We start with an antibody Fv and its target, a helix-turn-helix transcriptional regulator from Clostridium.

Here is the target: MVEFEYMIERGIHMTSVLGENIKKIRLERNFTIQQLSELANVGKATISQIENGNRRSLRSETVEKIACALNVTTDDLFSSKTDKEYIVSDLLETIDFILQDDEIAIDNIALNQNEKAQFRFAVELAIATIRNNRK

And here is the starting design: VH: QVQLVQSGAEVKKPGASVKVSCKGSGYTFTEYYIHWVRQAPGQRLEWIGEIDFQSGGTKYNQKFKGRVTLTVDISASTAYMELSSLRSEDTAVYYCARQPVGDPSENGWIWGQGTLVTVSS VL: DVVMTQSPLSLPVTPGEPASISCRSSQSLLESSGINELNWYLQKPGQSPQLLIYGVDLRDSGVPDRFSGSGSGTDFTLKISRVEAEDVGVYYCMQEGLDSSTFGQGTKVEIK

The two are predicted to dock like this:
Amino acid sequence: MVEFEYMIERGIHMTSVLGENIKKIRLERNFTIQQLSELANVGKATISQIENGNRRSLRSETVEKIACALNVTTDDLFSSKTDKEYIVSDLLETIDFILQDDEIAIDNIALNQNEKAQFRFAVELAIATIRNNRK
Amino acid sequence: QVQLVQSGAEVKKPGASVKVSCKGSGYTFTEYYIHWVRQAPGQRLEWIGEIDFQSGGTKYNQKFKGRVTLTVDISASTAYMELSSLRSEDTAVYYCARQPVGDPSENGWIWGQGTLVTVSS
Amino acid sequence: DVVMTQSPLSLPVTPGEPASISCRSSQSLLESSGINELNWYLQKPGQSPQLLIYGVDLRDSGVPDRFSGSGSGTDFTLKISRVEAEDVGVYYCMQEGLDSSTFGQGTKVEIK
């Protein structure tokens, strides 16, 4: 019983999808917590607690106020992040993001670190060839 | 560590003003509020107001609006409370308290030691 | 303004026994136009207040788990599962609102 209580207390400090999305979108809008508080008509402590993981859920009315202030839907605040979102502006960076996935596979066999390095090197050679042919 | 140190006790006559300072140290993040709370002898805590330390934005208990002014000096890490038109019922210990916002490493309120203001003829 | 009413105002206890303090708000803290926080503070004899509970039920760092908060809407409770001698003092609830904050009258907890 006591061991489970310690584990539960550690989980209290974990962030939630709701809290992570609120913080992400607030920062994209360049709002401080105080500014979001005023715009949404929601207490600054409440916003701080949901963002920091001290609180993992909010009443639906409160979520709606925050969503409205951020100009998103409530569904947007509960949407899970996807690992498939890529920054397309740099091909090598995109490949590095893909290779961070421990489940990335060829023929249903997950790549080990040596195989990832071989693939990355081949991509570097291809990029070098492209650069050279552009001269 | 995090500390709030207030100015010393004051004795004032009715009709005068008092300005209490609250100097903070031991913290690095910038989003926090300073609350001012007073306690008359044998009485409950009474909230006076709060100030956003970065913007200087204030909220006041309506009981004190018109008589209280909260200010900050960011470069000195100091908050001030000025109470004017003092009456004998303003005799109290005046506390400042820091409420951090948005810093996961600091969630608790930290209180100053209190400043006794005595208003007597 | 939101009025906070505590009961009892005086609570004599025997060490090792549970204690319970009630705090009632004049209007809902979770149904108003803003989300109001409900905090609990302890002022030990001769000391500045210290935070115990914030957000109704969240313990501040270093607060023993014998302290717990609960409630919603207009009714809130602080419980001490086993009172210790160091727990004597005056307990205050406070609502932290968008426009103003309000303390209750305080509950003096003392050893009988």

Every structure and binding effect we discuss, however plausible, is computed rather than measured. Binder residues carry H: or L: for the heavy or light chain, target residues have no prefix, and numbering runs sequentially along each chain.

The antibody surrounds the target's helical Lys44. H:Glu50 and L:Glu96 form salt bridges to it, while H:Tyr33 and H:Val101 rest against it. Nearby, L:Glu37 hydrogen-bonds to Thr46, and L:Ile35 lies against Val42, Thr46 and Thr62. Each round builds on the best design so far, which we call the parent.

## Round 1

The predicted verdict on H:G102Q is reduced binding. This CDR-H3 glycine hydrogen-bonds to Ser48 through its backbone. The glutamine variant cannot be placed reliably, so we can only infer that the loop needs glycine's small size or flexibility.

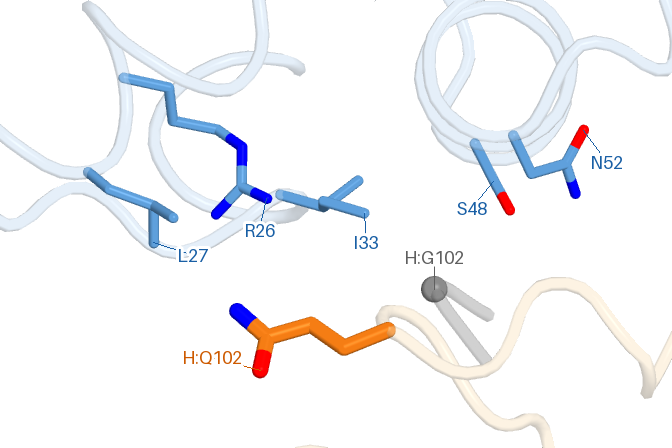
H:G102Q near Ile33, Ser48 and Asn52, with the old residue gray, the new one orange and target residues blue. The close-ups each come from a single predicted structure, whose polar contacts are dashed; the text counts only contacts that most of the models share.

## Round 2

Relative to the parent, H:E50Q + L:Y54S is predicted to disfavor complex formation. Glutamine lacks the charge that pairs with Lys44, and serine lacks the framework ring that leans on Gln49. Either loss could matter, and no dependable structure emerges.

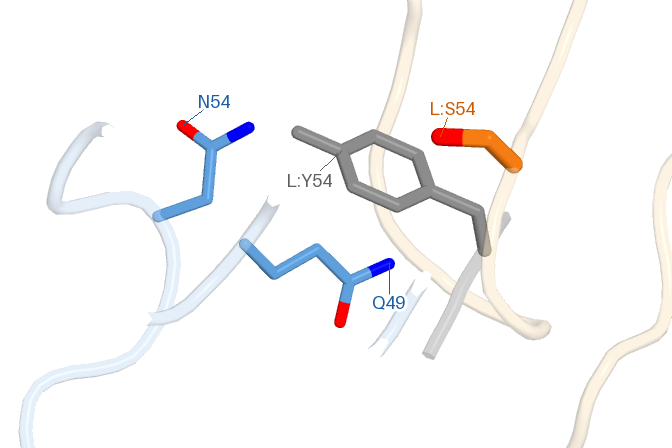
L:Y54S beside Gln49 and Asn54.

## Round 3

Following H:G102H, we expect the antibody to bind less tightly. Its placement is again uncertain, as is the fate of the Ser48 bond. Two different side chains now suggest that there is little room here, and glycine stays.

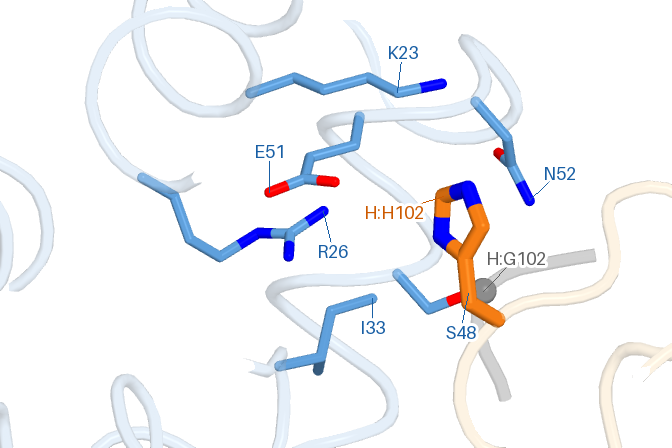
H:G102H with Ser48, Glu51 and Asn52.

## Round 4

H:V101Y + L:I35H is flagged for a predicted loss of affinity. Two aliphatic side chains, one against Ile33 and Lys44 and the other around Thr46, become more polar rings. These may fit poorly, but the variant has no trustworthy pose, and we cannot separate their effects.

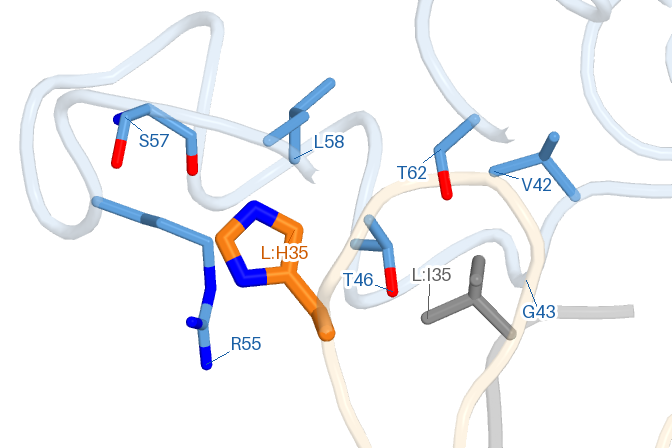
L:I35H laid onto the parent's pose, near Val42, Thr46 and Thr62.

## Round 5

The binder with L:N36D is predicted to outbind the parent, and takes its place. Neither asparagine nor aspartate keeps a steady target contact at this CDR-L1 position. Elsewhere, L:Tyr54 gains a hydrogen bond to Asn54, so the benefit may be indirect.

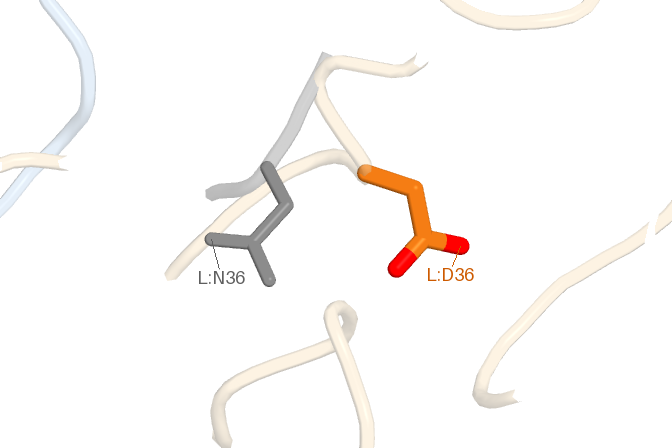
L:N36D, with no target residue close enough to draw.

## Round 6

We make L:E37K, and the modelled hold becomes far looser. The glutamate touches Ala45 and hydrogen-bonds to both the side chain and backbone of Thr46. Lysine yields no convincing pose, plausibly because it cannot accept those bonds and brings positive charge toward an already basic surface.

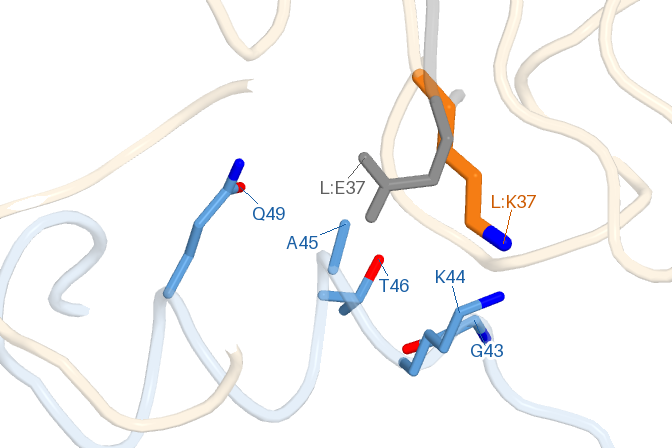
L:E37K near Lys44, Ala45 and Thr46.

## Round 7

For L:G55N + L:D57W, the computed verdict is greatly reduced binding. In the parent, both CDR-L2 residues hold the target's Arg55, glycine by a backbone hydrogen bond and aspartate by a salt bridge. Added bulk and lost charge could each interfere, though the new arrangement is unresolved.

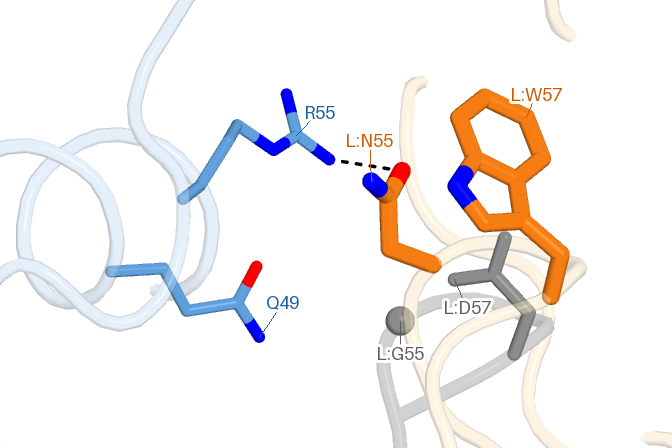
L:G55N + L:D57W beside the target's Gln49 and Arg55.

## Round 8

Compared with the parent, H:P100D + L:I35E favors the complex in the prediction, and we carry both forward. Where the parent's isoleucine only rests on Thr46 and Arg55, L:Glu35 forms a salt bridge to Arg55 and hydrogen-bonds to Thr62 and the Arg59 backbone. CDR-L2 lets go of Arg55, while H:Glu31 picks up Thr32 and Ile33.

Neither H:Pro100 nor H:Asp100 makes a lasting contact, but replacing proline could reshape the loop, so the credit stays with the pair.

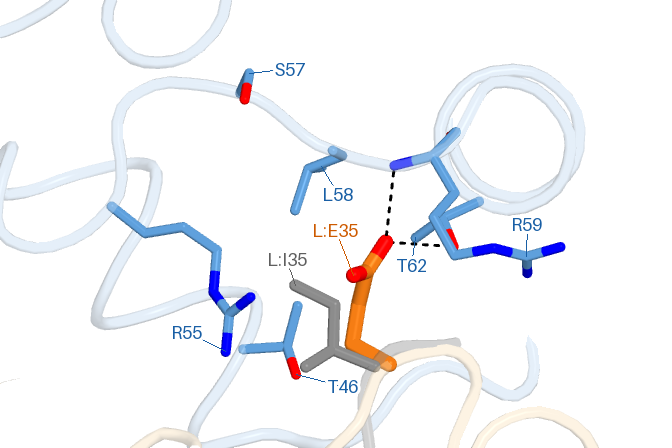
L:I35E among Thr46, Arg55, Arg59 and Thr62.

## Round 9

With H:V101L, binding is expected to tighten, giving us a new parent. Leucine keeps valine's contacts with Ile33 and Lys44, reaches Ser48, and hydrogen-bonds through its backbone to Ser48 and Asn52. One extra carbon seems to seat the loop better against these helices.

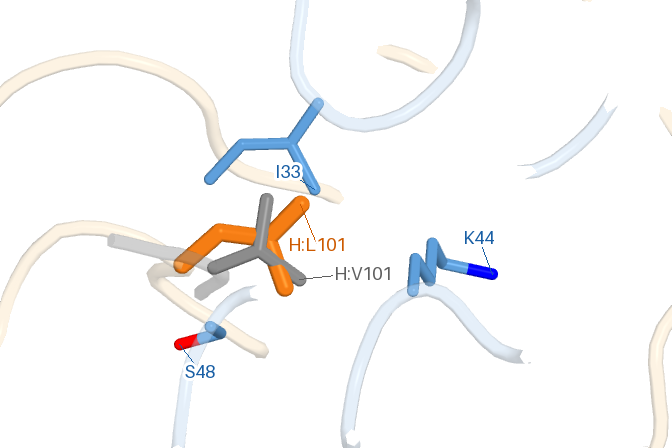
H:V101L against Ile33, Lys44 and Ser48.

## Round 10

The flag on L:E35Y is a large predicted affinity loss. Tyrosine touches Thr46 and hydrogen-bonds to Arg55, but gives up the salt bridge and the bonds to Arg59 and Thr62. CDR-L2 regains Arg55, apparently without making up for the carboxylate.

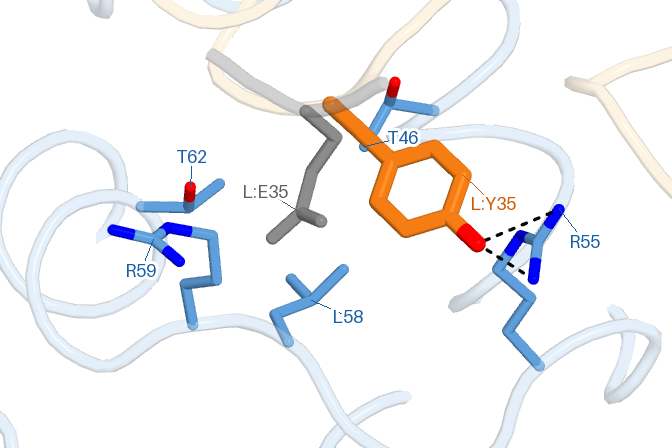
L:E35Y near Thr46, Arg55, Arg59 and Thr62.

## Round 11

The binder with H:L101R falls far short of the parent in predicted binding. Arginine still touches Ile33 and Ser48, but loses the Lys44 contact and the backbone bond to Ser48. Bonds to Gln34 and Asn54 also disappear elsewhere. A positive charge probably sits badly beside Lys44.

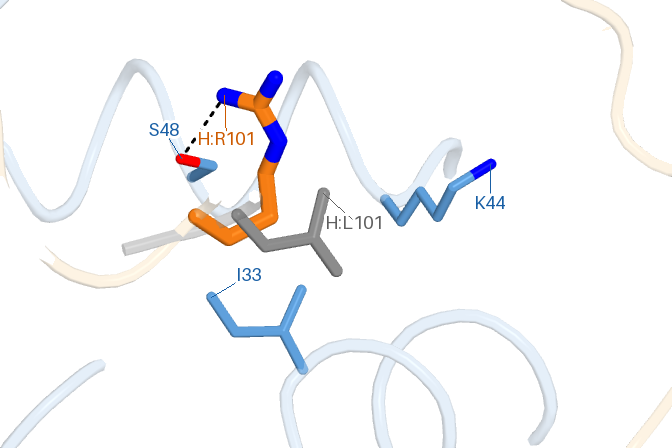
H:L101R beside Ile33, Lys44 and Ser48.

## Round 12

The change is H:P104S + L:E35Y, and the computed grip is much looser. Proline lies against Asn52 and makes a backbone bond to Asn54; serine keeps neither. Tyrosine reduces the glutamate's network to simple contact with Arg55, and H:Leu101 loses its backbone bonds. Since tyrosine is already costly alone, serine's share is unclear.

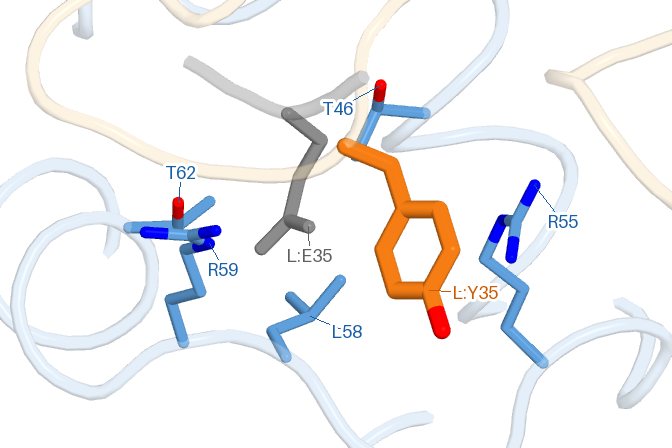
L:E35Y in the double variant, with Thr46, Arg55 and Arg59.

## Round 13

On H:L101Q + L:L98M, the predicted verdict is weaker binding. Methionine preserves the CDR-L3 contacts with Asn41 and Val42, whereas glutamine retains only Ile33, losing Lys44, Ser48 and Asn52. That points toward the polar glutamine, although neither substitution is tested alone.

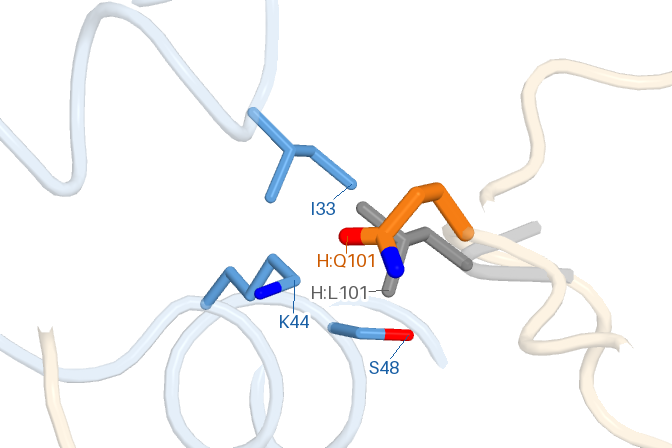
H:L101Q near Ile33, Lys44 and Ser48.

## Round 14

Against the parent, L:E35L is modelled as strongly disfavoring the complex. Leucine touches Thr46 and Leu58, but its side chain offers no salt bridge or hydrogen bonds. It is roughly glutamate's size, which suggests that filling this space is not enough.

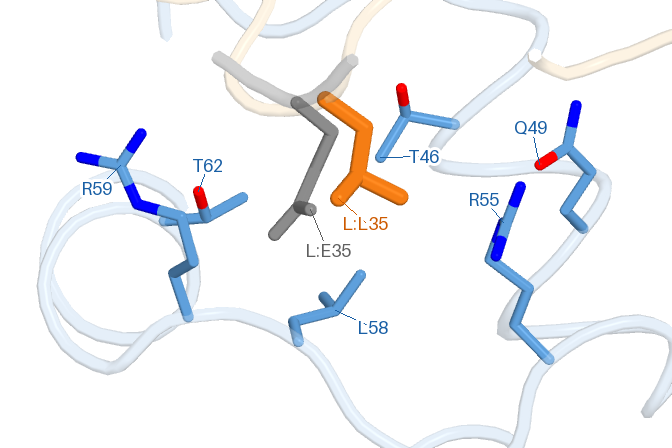
L:E35L among Thr46, Arg55, Leu58 and Thr62.

## Round 15

Following H:Y33F + H:K59F, the antibody is predicted to bind more tightly, and we keep both. In the parent, H:Tyr33 touches only Lys44; H:Phe33 meets Gln34 as well. H:Phe59 merely grazes Gln34 and Glu38, as the lysine does. Dropping a hydroxyl or a positive charge might help, but these contacts do not settle why.

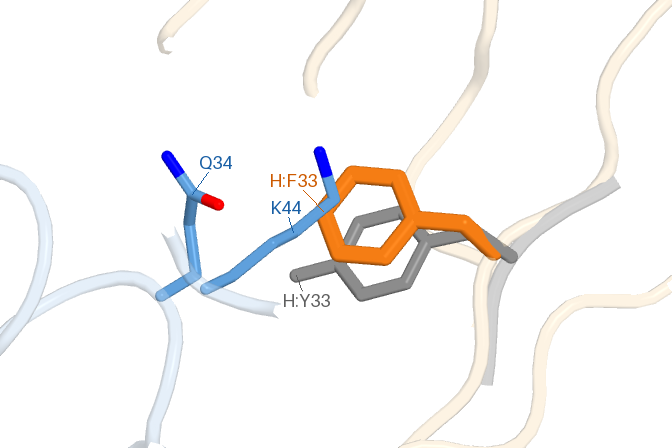
H:Y33F beside Gln34 and Lys44.

## The design as a whole

Our best design carries H:Y33F + H:K59F + H:P100D + H:V101L + L:I35E + L:N36D. It is predicted to bind far better than the start, with a confidently modelled interface.

Here is its sequence: VH: QVQLVQSGAEVKKPGASVKVSCKGSGYTFTEYFIHWVRQAPGQRLEWIGEIDFQSGGTFYNQKFKGRVTLTVDISASTAYMELSSLRSEDTAVYYCARQDLGDPSENGWIWGQGTLVTVSS VL: DVVMTQSPLSLPVTPGEPASISCRSSQSLLESSGEDELNWYLQKPGQSPQLLIYGVDLRDSGVPDRFSGSGSGTDFTLKISRVEAEDVGVYYCMQEGLDSSTFGQGTKVEIK

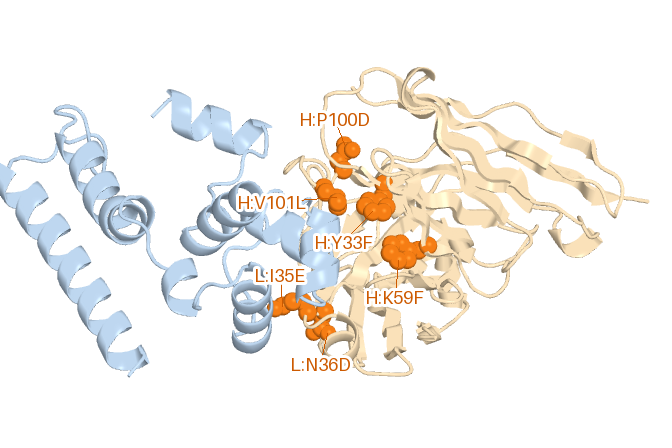
The whole final complex, with the target pale blue, the binder pale orange and side chains that differ from the start as orange spheres.

So what does this target want? The predictions favor carboxylates facing its basic and hydrogen-bonding groups: L:Glu35 and L:Glu37 around Arg55 and Thr46, and H:Glu50 at Lys44. Against Ile33 and Lys44, they favor a medium-sized aliphatic side chain, H:Leu101, with tiny H:Gly102 next door. H:Glu31 adds bonds to the target's backbone, while H:Phe33, H:Pro104, L:Tyr54 and L:Leu98 supply the surrounding packing.

They disfavor trading L:Glu35 for a hydrophobic or aromatic residue, putting positive charge in place of L:Glu37 or H:Leu101, and adding bulk at H:Gly102.